Engineer: A loop methionine marks this site on the Mut7-C RNase domain-containing protein from a Verrucomicrobiota bacterium.

The target sequence is: MTPADIRFAADGMLQSLATWLRALGYDCTAGRELFGRRLLERAVAEQRVFLTRNTHLANDWPRSLVGQAQILFVAGETFPEQLREVVGRFLLDRERFLFTRCLVCNDPLRAAGKPEALPSLPPRVAAREEKFWHCERCGRFFWHGSHVRNSAARLRQWLAA

The starting 93-residue minibinder is: DLEEKIKKLFRELFKAQNKFRKEISKEYPDLPDDELDELMEEVDKVYYKAFKKLNRAEMAIALGFYDEEDDDFEDGWYLLSELEDLLEEEEEQ

Folding the sequences together gives this model.
């Protein structure tokens, strides 16, 4: 498995981690419709690394299912620690794919023109920004405002530790 | 402090979820596997909602808790809109 091909599925206690893996540009599902065993079954079917902190639930699942799964029991108790753990374990690129994926829908983003984005923009953003990205699934538009820049700086800080 | 309280709450939720699942298994030992799975999914859904609230609190602490009236906060929030989706689910209560 190469860093570019790796995909994740995050258990319910790791939703912050999932958001930040998506921010790095990595495919990470976060069981909004499926929970517990069925979430793991989907991860196996999609060949995803299953991320969880709950070792007790794995004892409840069929051994054949667990045997087919690639499970990482994430030891970090905070999402910066968890993110460092996952990035280090799978040698994820910290810069190359940054902000290329929808944090909500987990889909790759498409570059979008300002006229397409304009009806959805706050007035101040519409006056100030010229580059936008669009998620086809949820319809959200993204731009690189101050919070994106601050988040990138914090992300680099967390991963440098 | 707040970070340690969040860690402790995650640990307590893991313990509570596992304990509740075990009690249900003991209470319904003859339940068919598919019916037990449906019941366990409902339990996990309850705890999923609690975990979402803790994840939101964890995120706010890590980001330093921005003033929501700050114009720059709204400008960048779409990239971090995962928390907004979590707030929408609270309306179901």
């Amino acid at each position: 498995m190469t860093p570019a091909d790796i995909r994740f599925a995050a258990d319910g206690m790791l939703q912050s981690l999932a958001t930040w893996l998506r921010a790095l540009g990595y495919d990470c599902t976060a069981g909004r419709e499926l929970f517990g065993r069925r979430l793991l079954e989907r991860a196996v079917a999609e060949q995803r690394v299953f991320l969880t902190r709950n070792t007790h639930l794995a004892n409840d699942w069929p051994r054949s299912l667990v045997g087919q799964a690639q499970i990482l029991f994430v030891a970090g108790e905070t999402f910066p620690e968890q993110l460092r753990e996952v990035v280090g374990r799978f040698l994820l690129d910290r810069e190359r794919f940054l902000f290329t994926r929808c944090l909500v829908c987990n889909d790759p983003l498409r570059a979008a023109g300002k006229p397409e984005a304009l009806p959805s923009l706050p007035p101040r953003v519409a006056a100030r920004e010229e580059k936008f990205w669009h998620c086809e699934r949820c319809g959200r538009f993204f731009w690189h405002g101050s919070h994106v820049r601050n988040s990138a700086a914090r992300l680099r800080q967390w991963l440098a530790a | 402090d707040l970070e340690e309280k969040i860690k402790k709450l995650f640990r307590e939720l893991f313990k509570a979820q596992n304990k509740f699942r075990k009690e249900i298994s003991k209470e319904y030992p003859d339940l068919p596997d598919d019916e037990l799975d449906e019941l366990m999914e409902e339990v996990d859904k309850v705890y999923y909602k609690a975990f979402k609230k803790l994840n939101r609190a964890e995120m706010a602490i890590a980001l330093g808790f921005y003033d929501e009236e700050d114009d720059d906060f709204e400008d960048g929030w779409y990239l971090l809109s995962e928390l907004e989706d979590l707030l929408e689910e609270e309306e179901e209560q």

Analyst: That methionine, M13, lies against the binder's F10, F14 and F51. All structures and binding effects here are computed predictions, not measurements.

Engineer: Is the F14K mutant worse at binding than the starting design?

Analyst: No, it is predicted to be better and becomes the running best. In helix 1, phenylalanine rests on target M13 and R53. Lysine keeps the M13 contact, reaches target N54 and hydrogen-bonds to R53's backbone, which may outweigh the nearby positive charge.

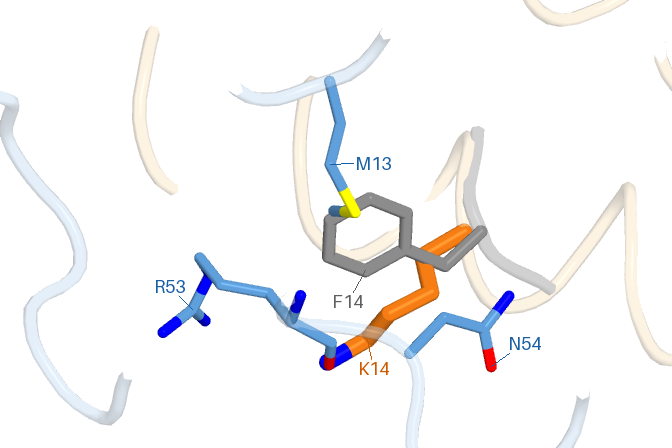
F14K beside target M13, R53 and N54, with the old side chain gray, the new one orange and target residues blue. In every panel, a dashed line is a polar contact in that particular model; the text goes by what most predictions agree on, which may be fewer bonds.

Engineer: Rate F73E, L79G and E90D together as positive, negative or null for affinity.

Analyst: Positive, by prediction, so all three carry forward. None of these loop positions has a steady target contact beforehand. Afterward the binder shifts, and its G79 backbone hydrogen-bonds to target H147, while E73 and D90 stay unengaged. Glycine's flexibility may help, but its effect is not isolated.

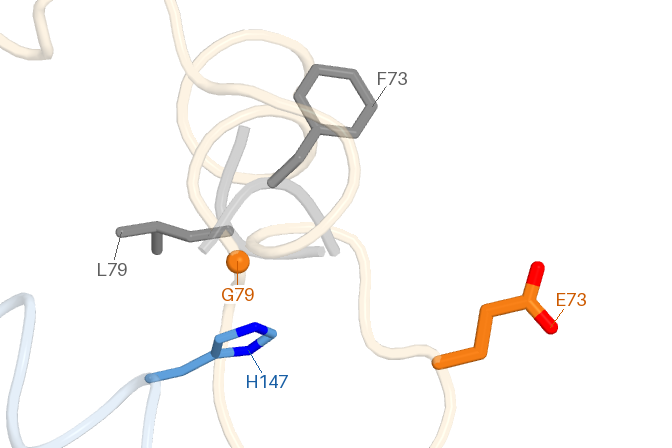
L79G and F73E with target H147, the old binder overlaid on the new pose.

Engineer: Is the L86K mutant going to bind worse?

Analyst: Yes, far worse in the prediction. L86 in helix 3 sits against target L103, and with lysine no reliable binding arrangement emerges. A charge probably suits that hydrophobic contact poorly.

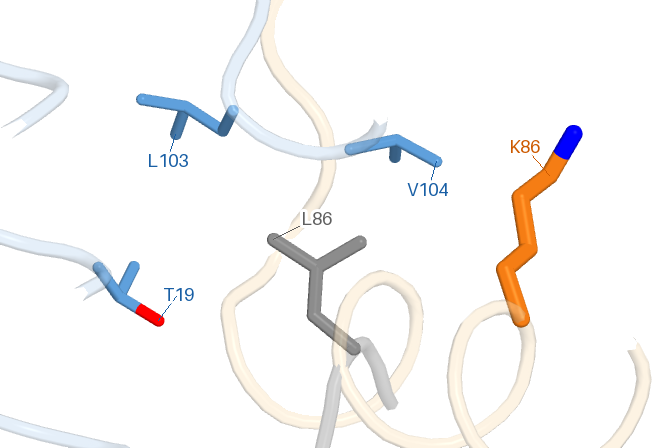
L86K overlaid on the earlier pose, with target T19, L103 and V104.

Engineer: Does Y48D with G76N improve binding, or is it a liability?

Analyst: It's a large predicted liability. Y48 in helix 2 touches target G12, Q15, G31, R32 and F35, while the binder's loop G76 bonds backbone to backbone with target W143. The mutant cannot be placed with confidence. Losing the ring or constraining the loop could be responsible.

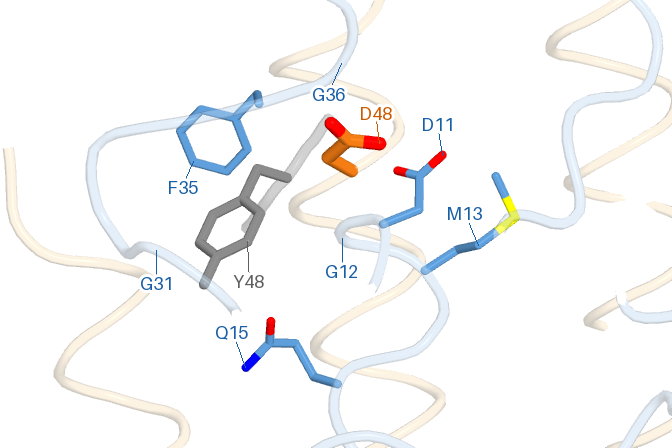
Y48D among target residues including G12, Q15, G31 and F35.

Engineer: How does F51L look for binding?

Analyst: Poor; predicted binding deteriorates sharply. F51 in helix 2 presses against target M13, and leucine leaves the complex uncertain. Aromatic rings pair well with methionine's sulfur, so hydrophobicity alone may not suffice.

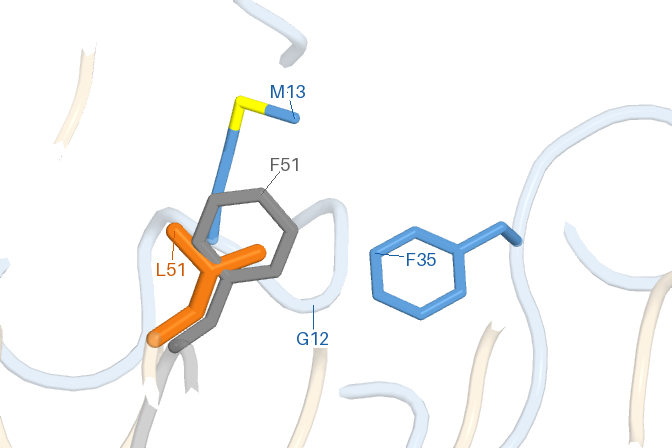
F51L overlaid on the earlier pose, with target G12, M13 and F35.

Engineer: Is the mutant with Y48N, D75G and W77G worse than the running best?

Analyst: Yes, it is predicted to be much worse, with no dependable fit. Besides the Y48 ring, it removes two loop side chains: D75, which hydrogen-bonds to target S146 and H147, and W77, which nestles among target F99, L103, F142 and their neighbours. This mutant cannot separate those losses.

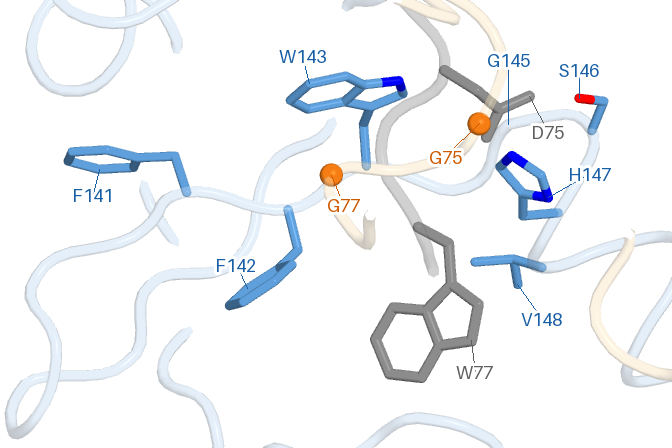
W77G and D75G with target F142, W143, S146 and H147.

Engineer: How would you rate F10Y, L63K and D70E for affinity?

Analyst: Strongly negative, as modelled. F10 in helix 1 grazes target M13, L63 in helix 2 lies against target R154 and W158, and loop D70 bonds through its backbone to target H147. The new contacts are unresolved. Lysine might be repelled by R154, though any of the changes could contribute.

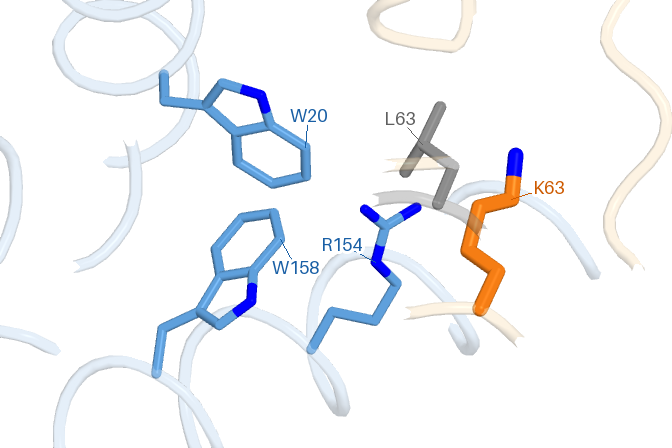
L63K with target W20, R154 and W158.

Engineer: Will E3I bind the target worse?

Analyst: Yes, far worse is the expectation. E3, early in helix 1, touches target T78, and the isoleucine version finds no convincing placement. That modest contact doesn't explain so large a loss.

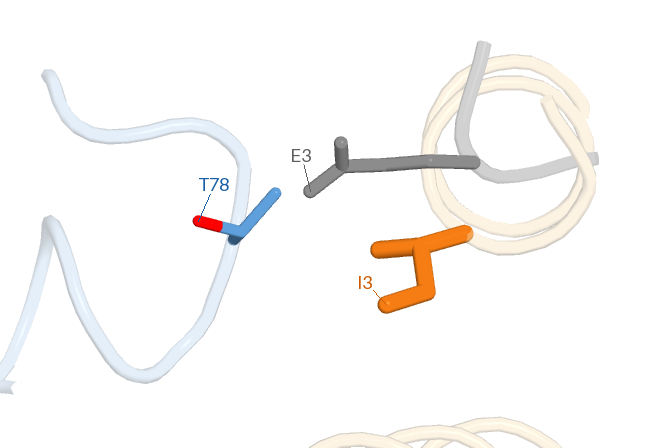
E3I overlaid on the earlier pose, with target T78.

Engineer: Is F51M with E58R an improvement or a liability?

Analyst: A severe liability, by prediction. In helix 2, F51 meets target M13 and E58 hydrogen-bonds to the backbone of target F79; the mutant's position is uncertain. Methionine lacks the ring, and arginine's side chain cannot accept a hydrogen bond as glutamate does, so either may hurt.

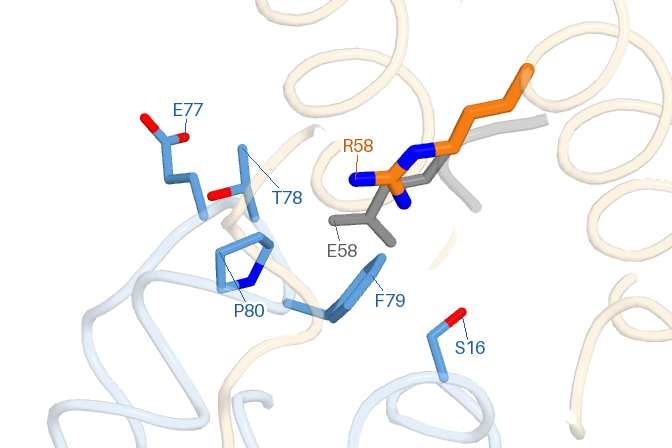
E58R overlaid on the earlier pose, with target S16, T78 and F79.

Engineer: How does W77G look by itself?

Analyst: Unremarkable, with predicted binding about unchanged, and it is not kept. Tryptophan's broad hydrophobic contact dwindles to a brush with target F142 and W143. New contacts elsewhere, such as binder R21 with target L57, may compensate. This points toward Y48N or D75G in the earlier triple mutant.

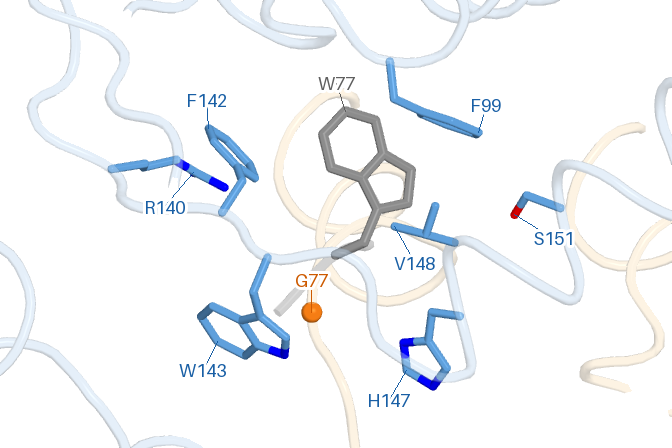
W77G with target F99, F142, W143 and H147.

Engineer: Is N55I worse at binding than the running best?

Analyst: Yes, it is computed to be far worse. N55 in helix 2 hydrogen-bonds to the backbones of target M13 and S16, and to the S16 hydroxyl. Isoleucine's side chain cannot make such bonds, plausibly why no clear complex results.

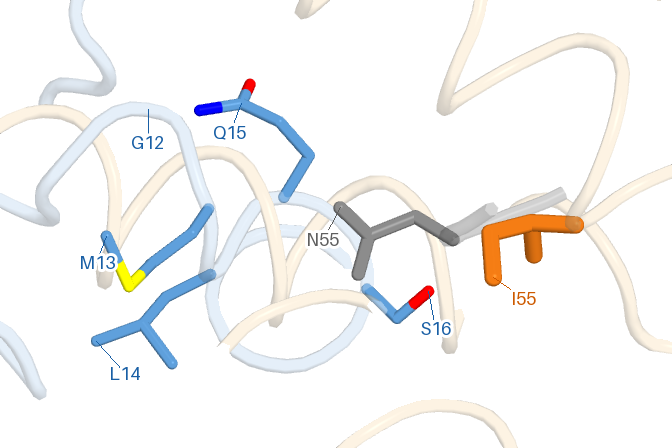
N55I overlaid on the earlier pose, with target M13, Q15 and S16.

Engineer: Rate F51Y with E58D: positive, negative or null?

Analyst: Negative for predicted affinity. Both positions keep their partners, Y51 with target M13 and D58 with target T78 and F79, but binder K14 loses M13 and binder Y48 loses its bond to target R32. A shorter acid or an added hydroxyl might nudge the helix.

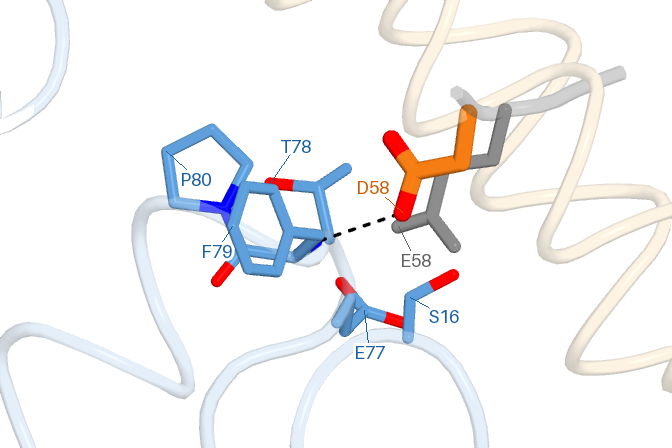
E58D with target S16, T78 and F79.

Engineer: Is the mutant with K45Q, D70H and D75T going to bind worse?

Analyst: Yes, much worse as modelled, with no trustworthy arrangement. K45 in helix 2 has no lasting contact to lose, whereas binder D70 and D75 both bond to target H147. I suspect those loop changes, without singling one out.

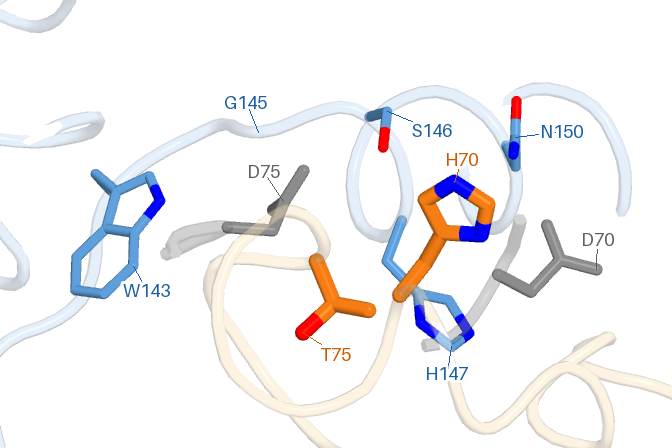
D75T and D70H with target G145, S146 and H147.

Engineer: Do E41Q, L63Y and L80E help binding or hinder it?

Analyst: They are predicted to hinder it greatly. In helix 2, Q41 trades a salt bridge with target R38 for a bond to target F35's backbone, while Y63 keeps target W158 and reaches P80. In helix 3, binder position 80 loses its faint contact with target R154. The binder shifts and its Y48 and N55 lose hydrogen bonds, which may outweigh the gains.

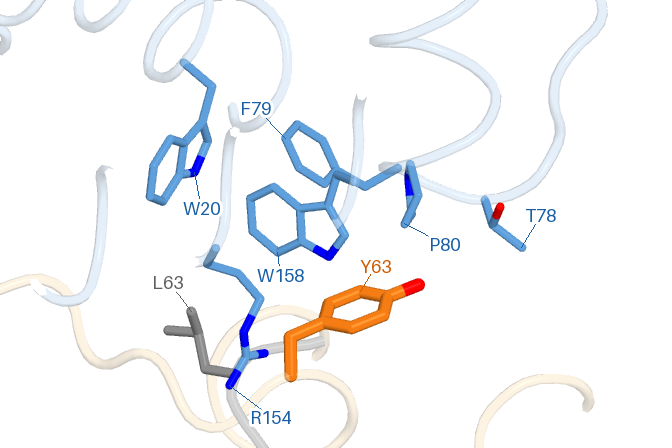
L63Y with target W20, P80, R154 and W158.

Engineer: How does Y48D with F51Y look?

Analyst: Promising: predicted binding improves, making this the running best. D48 keeps only target F35 from tyrosine's partners, while Y51 holds target M13 and takes over G12. Each change appeared in a losing pair, so perhaps the smaller residue makes room for the new hydroxyl, or perhaps G76N and E58D caused those losses.

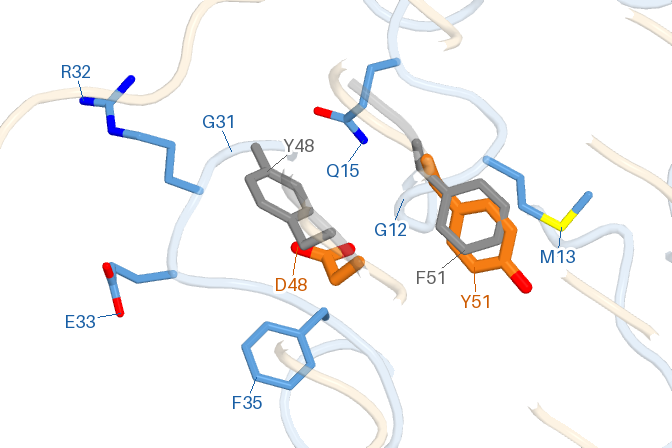
Y48D and F51Y with target G12, M13 and F35.

Engineer: Is E74V with L87K worse than the running best?

Analyst: Yes, it is expected to be far worse. Loop E74 lies along target P122, R124 and V125, its backbone bonding to R128 and W143, and L87 in helix 3 touches target Q15. Neither replacement holds a steady contact, and binder D75 loosens too. An acid probably suits that arginine-rich patch, though L87K may share the blame.

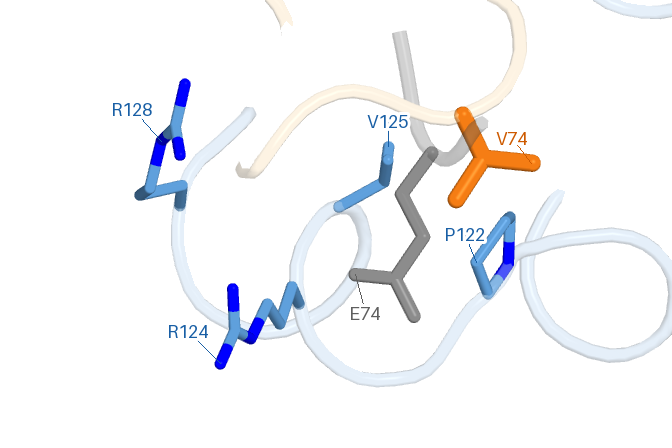
E74V with target P122, R124, V125 and R128.

Engineer: Which design is best overall?

Analyst: The one carrying F14K, Y48D, F51Y, F73E, L79G and E90D. It is predicted to bind far better than the start, with a confidently modelled interface.

Its sequence is: DLEEKIKKLFRELKKAQNKFRKEISKEYPDLPDDELDELMEEVDKVYDKAYKKLNRAEMAIALGFYDEEDDDEEDGWYGLSELEDLLEEDEEQ

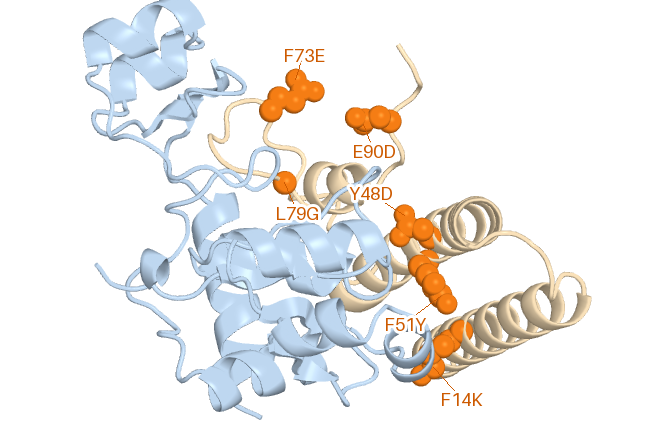
The final complex, with the target pale blue, the binder pale orange and side chains that differ from the start as orange spheres.

Engineer: What does this target want from a binder?

Analyst: Around target M13, the predictions favor lysine at binder position 14, an aromatic ring at 51 and a hydrogen-bonding asparagine at 55, with Y51 doing best alongside D48. They also favor leucine at 86 against target L103 and, for unclear reasons, glutamate at 3.

Less directly, combined changes support keeping binder E58 for target F79's backbone, L63 against target W158, and a loop with acidic D70, E74 and D75 and flexible G76 and G79 along target R124, W143 and H147. Binder W77 looks dispensable despite its broad contacts. The predictions argue against an aliphatic residue at 51, a hydrophobic one at 3 or 55, and a positive charge at 86.